Student: The target is a C-type lysozyme inhibitor domain-containing protein from Alphaproteobacteria: MKRVLIGLVAALSVAACDKPKESNAIIRTCGDYDVEITLSDTGDTINATINGDAATLNHAISASGARYVGVLNDTDVTLWNKGEDWTLFLGDDDTAVAIECVAK

The starting nanobody, numbered sequentially along its chain, is: QVKLQESGGGLVQPGGSLRLSCASSVPRLRNYYMGWYRQAPGKQRELVAGIIGDGLITYADSVKGRFTISRDDAKNTVFLQMNSLTTEDTAVYYCNAEKVLSSSPRQYWGQGTQVTVSS

Predicted structure:
Amino acid sequence: MKRVLIGLVAALSVAACDKPKESNAIIRTCGDYDVEITLSDTGDTINATINGDAATLNHAISASGARYVGVLNDTDVTLWNKGEDWTLFLGDDDTAVAIECVAK
Amino acid sequence: QVKLQESGGGLVQPGGSLRLSCASSVPRLRNYYMGWYRQAPGKQRELVAGIIGDGLITYADSVKGRFTISRDDAKNTVFLQMNSLTTEDTAVYYCNAEKVLSSSPRQYWGQGTQVTVSS
């Protein structure tokens, strides 16, 4: 006489790690880098993801357009826009090269 | 002591072409945003075209498809090829340089070159 034990399948609560919806994200390819940019509501900063590495860049003085500066993985990073055209600089003032950013 | 000197302006008939040149003294020209601006009488100065880096190029909507900006890094010179000109393109054209990576940002302006499109 064998009893069939029906195991109760516990419902796994799937805590989906929902990423915040970024309805205002700016998506660019800058040379070999995938860049995603989210402007803060105040305009004082942007959040940039560069090949999956995130940094907060601070608004800085510029003669035209908007310039955002910070550090990613011990490298100085600048993102600069003039209208919808973005440019990436990796390195400091003396070593950086301008990298064109294009829409995906 | 950035020096910018425009040349190539003049009188041309509608449908004609002109090529503007801007000789510059800036080091590492590709790290400057180099731009052509124009100002017609009674109007504000407007960006026409700009270039930085490995060929990031911007055009005003009114000149797209007719104007081409280019840069010769060996000669530190920026060009504006203007085709299919109309009377609405009549203006003083200015070369501009902006060093983007600067804690004391500045724009440098040439003296301008007159472009007149007239029958």

Tutor: Every structure and binding outcome here is predicted from a model of the interface, not measured.

Student: What does Leu101→Phe do in the binder's CDR3?

Tutor: Predicted affinity decreases sharply. Leu101 rests against target Thr78, Phe89 and Asp93, whereas the phenylalanine candidate has no reliable placement. The larger ring may be hard to accommodate in this loop.

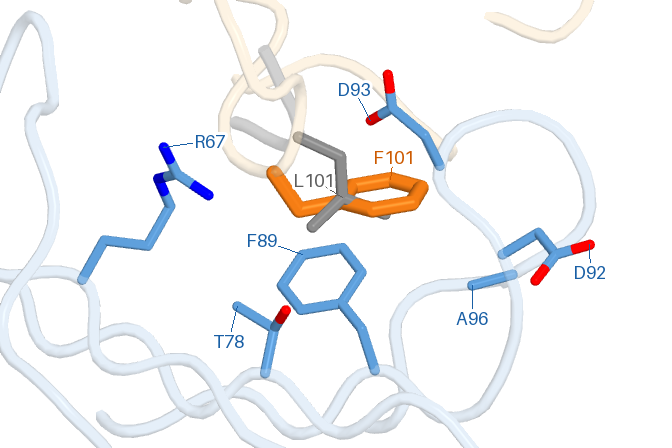
Leu101→Phe beside target Thr78, Phe89 and Asp93, with the old side chain gray, the new one orange and target residues blue. Each close-up shows one of several predicted models, with close polar atoms joined by dashes; a bond that most other predictions lack is treated as absent in the text.

Student: How about Gly55→Lys in CDR2 with Glu98→Tyr in CDR3?

Tutor: The pair is expected to reduce affinity greatly, and the model cannot settle on a pose. Gly55 only grazes target Glu100, while Glu98 hydrogen-bonds to target Ser64 and the backbone of Ala63 and Ser64. Losing those bonds is a plausible cause, but the swaps cannot be separated.

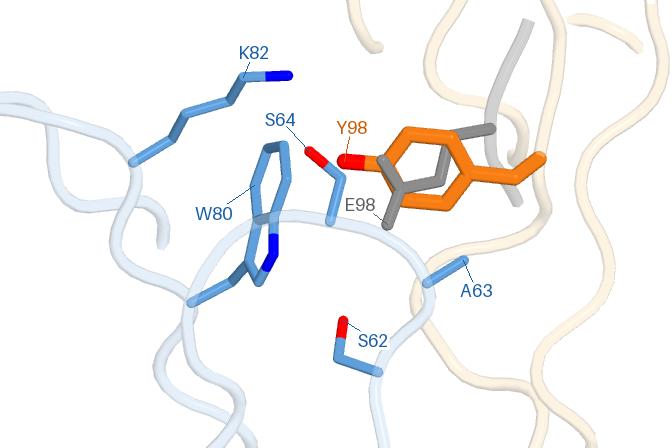
Glu98→Tyr near target Ala63, Ser64 and Lys82.

Student: And Leu101→Lys?

Tutor: This candidate is less likely to bind, by the model, and its pose is uncertain. Lysine could in principle pair with target Asp93, but its charge probably suits the neighboring Phe89 poorly.

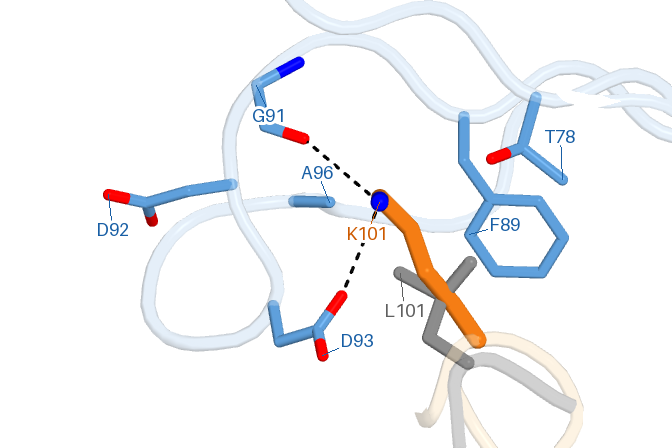
Leu101→Lys near target Thr78, Phe89 and Asp93.

Student: What comes of Ser103→Asn in CDR3?

Tutor: The modelled interface improves, making this the running best. Serine brushes target Arg67, and asparagine brushes Ile61 as well, while binder Glu98 loses its bond to the target's Ala63 backbone. These contacts don't explain the gain.

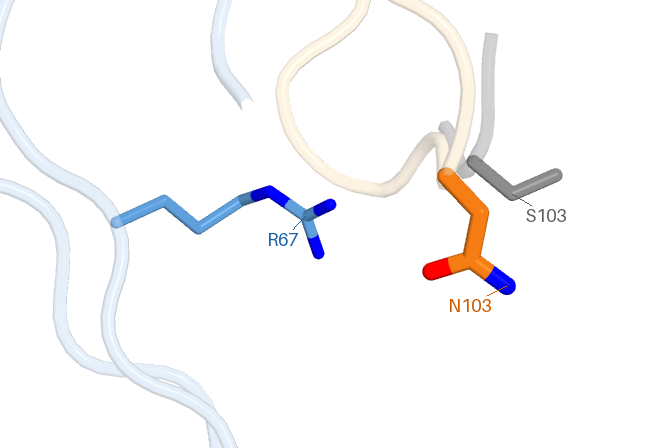
Ser103→Asn beside target Arg67.

Student: What about Glu98→Leu?

Tutor: Predicted affinity decreases steeply, with no dependable pose. In the running best, Glu98 hydrogen-bonds to target Ser64 and forms a salt bridge with Lys82. Leucine's side chain can do neither, which suggests this site needs a polar partner.

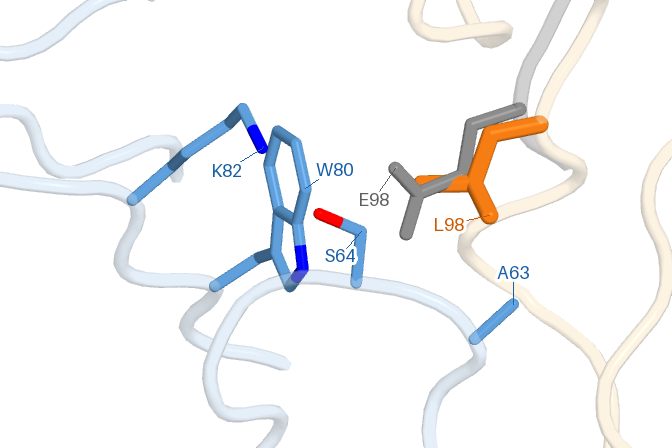
Glu98→Leu near target Ser64 and Lys82.

Student: How does Leu101→Lys fare with Asn103 in place?

Tutor: The modelled interface deteriorates badly. Leucine's packing against target Thr78, Phe89 and Asp93 again gives way to an uncertain pose, consistent with a preference for a hydrophobic side chain.

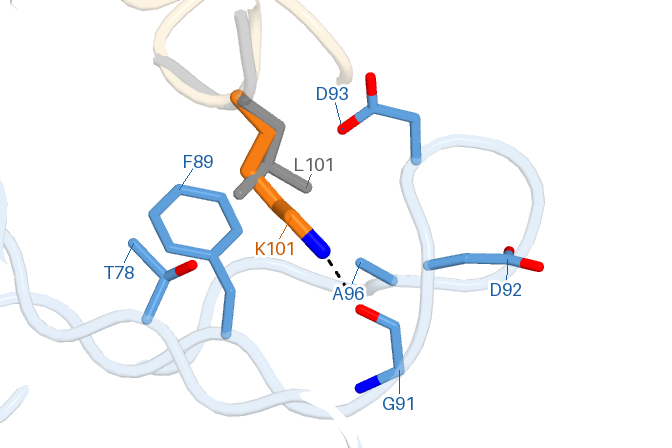
Leu101→Lys among target Thr78, Phe89, Asp92 and Asp93.

Student: What happens with Gly55→Arg and Ser102→Gly together?

Tutor: They are expected to enhance affinity, and both join the running best. Arg55 keeps glycine's backbone hydrogen bond to target Glu100. Gly102, in CDR3, keeps serine's backbone bond to target Arg67 and adds another to Asp93. Binder Glu98 also meets target Trp80, while binder Gln107 leaves Ala63. A more pliable loop or a positive charge near Glu100 could help, but neither swap can take the credit alone.

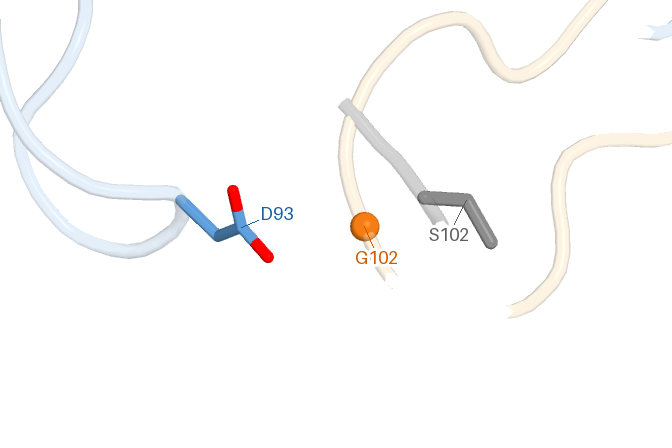
Ser102→Gly beside target Asp93.

Student: And Gly102→Glu?

Tutor: Predicted affinity decreases. The backbone bond to target Arg67 survives, but the one to Asp93 goes, as does binder Thr58's bond to target Asp85. Binder Lys99 gains a salt bridge with Asp93, apparently too little compensation. Glutamate may repel that aspartate or restrict the loop.

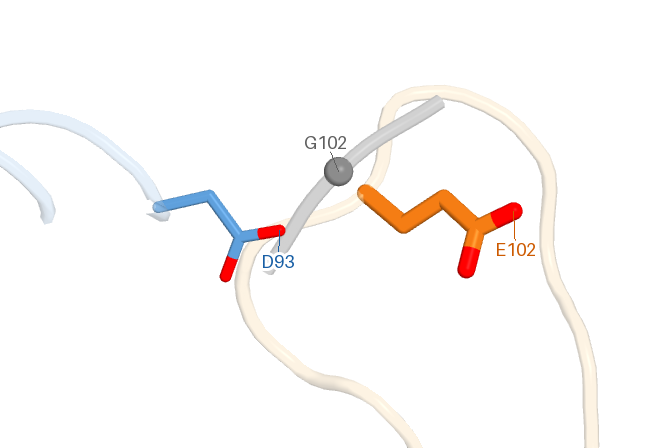
Gly102→Glu beside target Asp93.

Student: What does Arg28→Gln do in CDR1?

Tutor: By the model, it makes binding less likely. Arginine hydrogen-bonds to the backbone of target Asp93, whereas glutamine merely skims Asp94. The longer, positive side chain probably suits this acidic loop better.

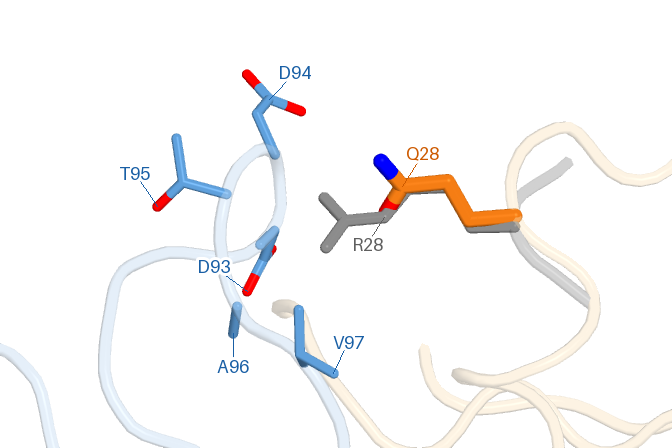
Arg28→Gln near target Asp93 and Asp94.

Student: How about Asp54→Pro in CDR2?

Tutor: The modelled interface deteriorates. Proline lies against target Glu100, which aspartate hardly reaches, and binder Lys99 gains a salt bridge with target Asp93. The contacts therefore don't explain the loss; proline may constrain the CDR2 backbone unfavorably.

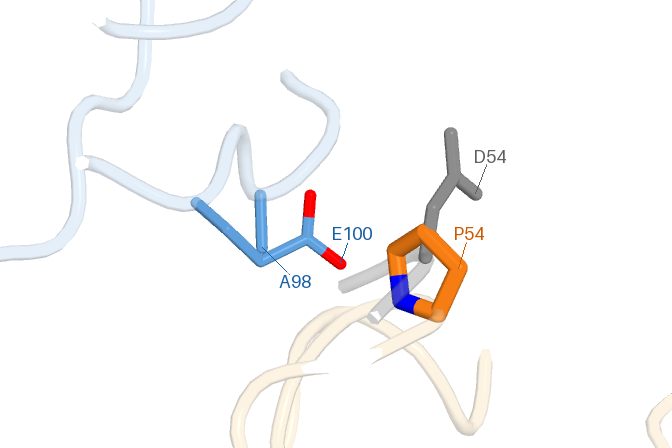
Asp54→Pro near target Ala98 and Glu100.

Student: What does Leu101→Phe do on the current running best?

Tutor: Predicted affinity increases, and Phe101 is carried forward. The ring keeps leucine's contacts with target Thr78, Phe89 and Asp93 and reaches Ala96. Elsewhere, binder Tyr33 meets target Ser64, Thr58 shifts from target Asp85 to Lys82, and Arg28 loses its bond to target Asp93.

The same swap fares very poorly in the starting design, which lacks Arg55, Gly102 and Asn103. Perhaps the adjacent glycine lets the ring settle, though no candidate isolates that effect.

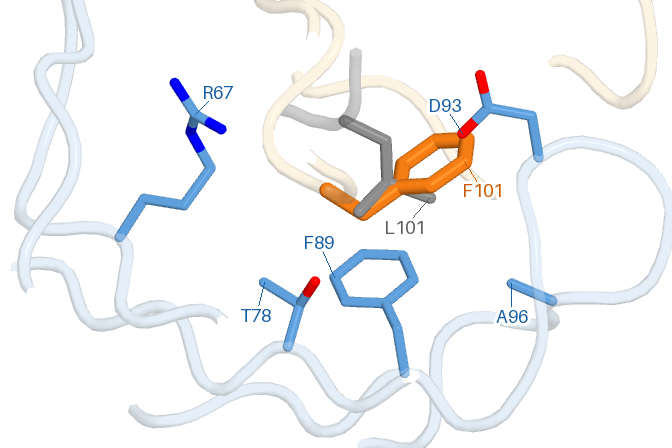
Leu101→Phe among target Thr78, Phe89, Asp93 and Ala96.

Student: And Leu56→Lys in CDR2 with Ser104→Ile in CDR3?

Tutor: This combination is expected to reduce affinity. Leu56 leans on target Asp85; lysine adds a salt bridge there, contact with Glu100 and a hydrogen bond to the Cys101 backbone. Position 104 only grazes target Arg67 either way, and binder Phe101 loses target Ala96. The contacts leave the decline largely unexplained, and either swap could be responsible.

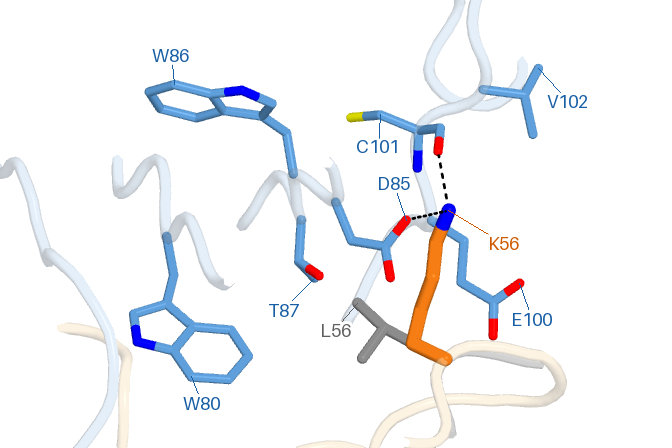
Leu56→Lys near target Asp85, Glu100 and Cys101.

Student: What about Lys99→Arg in CDR3?

Tutor: The candidate is less likely to bind, by the model. Both residues form a salt bridge with target Asp93, so the contacts offer no explanation. Keeping the charge does not guarantee an equivalent fit.

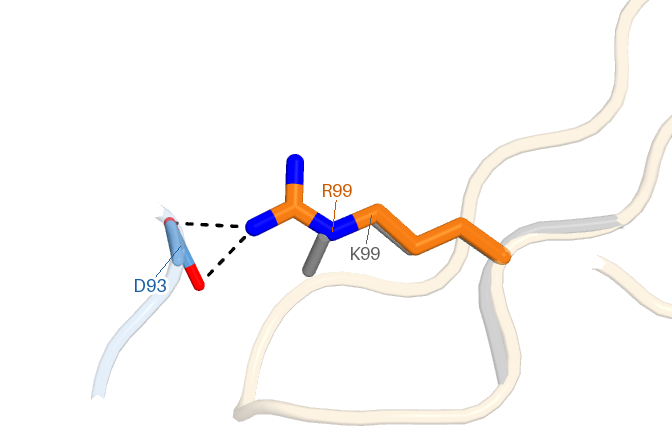
Lys99→Arg beside target Asp93.

Student: How does Pro105→Gly in CDR3 turn out?

Tutor: The modelled interface improves, giving a new running best. Proline sits against target Arg67, which glycine scarcely contacts. Meanwhile, binder Arg30 gains a bond to the target's Ala98 backbone, Glu98 shifts its packing from target Ser64 to Ser62, and Phe101 leaves target Ala96. Removing proline's constraint may let the binder seat itself better.

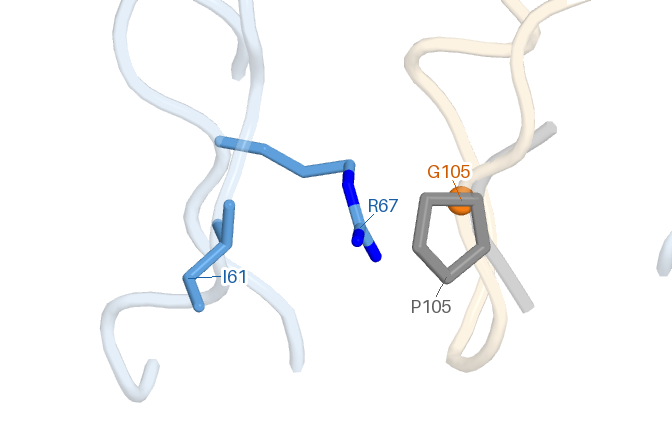
Pro105→Gly near target Ile61 and Arg67.

Student: What of Arg30→Leu in CDR1 with Phe101→Gly?

Tutor: Predicted affinity decreases. Leu30 meets target Val97 and bonds to Ala98 backbone to backbone, but Gly101 gives up nearly all the ring's packing on target Thr78, Phe89 and Asp93. Binder Asn31 also trades its bonds to the target's Ala96 and Ala98 backbone for one to Asp93. Emptying the hydrophobic site is a plausible cause, though Leu30 may contribute.

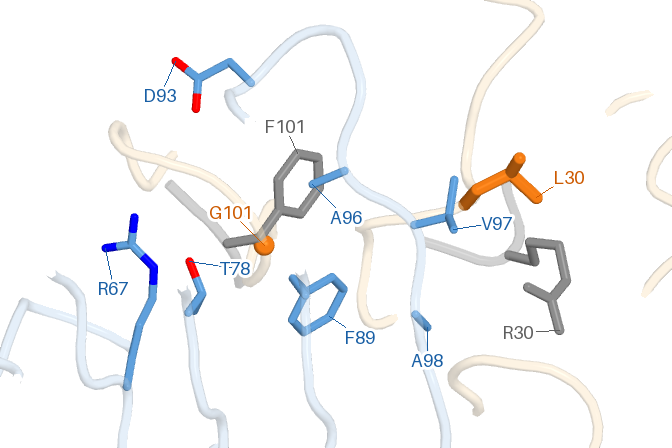
Phe101→Gly and Arg30→Leu near target Thr78, Phe89, Asp93, Val97 and Ala98.

Student: And Gly105→Trp?

Tutor: Predicted affinity is about the same, so Gly105 stays. Tryptophan covers target Ile61, Ser62 and Arg67, and binder Asn103 gains a bond to target Asp76, but binder Phe101 and Gly102 both lose their contact with target Thr78. These changes may cancel out. With such different sizes faring alike, being free of proline may be what matters here.

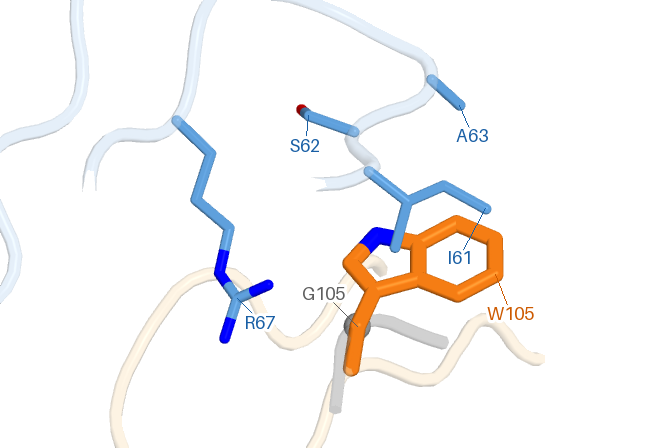
Gly105→Trp near target Ile61, Ser62 and Arg67.

Student: Which design is best overall?

Tutor: The one carrying Gly55→Arg, Leu101→Phe, Ser102→Gly, Ser103→Asn and Pro105→Gly. Its modelled interface is confident and far better than the starting one. Its sequence is: QVKLQESGGGLVQPGGSLRLSCASSVPRLRNYYMGWYRQAPGKQRELVAGIIGDRLITYADSVKGRFTISRDDAKNTVFLQMNSLTTEDTAVYYCNAEKVFGNSGRQYWGQGTQVTVSS

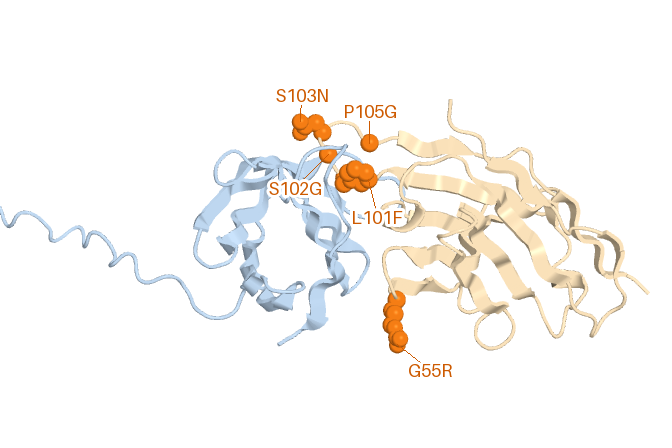
The final complex, with the target pale blue, the binder pale orange and side chains that differ from the start as orange spheres.

Student: What does this target want from a binder?

Tutor: The predictions favor hydrophobic cover over the target's strands, with binder Val100 on Trp80 and Phe89, Tyr33 and Ile52 on Trp80, and position 101 on Thr78 and Phe89. Leucine serves at 101, and phenylalanine does better only in the altered background.

Around that patch, they favor polar partners: binder Glu98 for the target's Ser62–Ser64 loop, Lys99 for Asp93, and Arg30 and Asn31 for the backbone around Ala96 and Ala98. They also support keeping binder Arg28, Asp54 and Asn103, with Arg55 beside target Glu100, glycine at 102, and glycine or tryptophan at 105.

They disfavor leucine at binder position 98, arginine at 99, lysine at 101, glutamate at 102, and proline at 54 or 105. Added contacts alone do not ensure higher predicted affinity, and a swap's effect can reverse when the rest of the binder changes.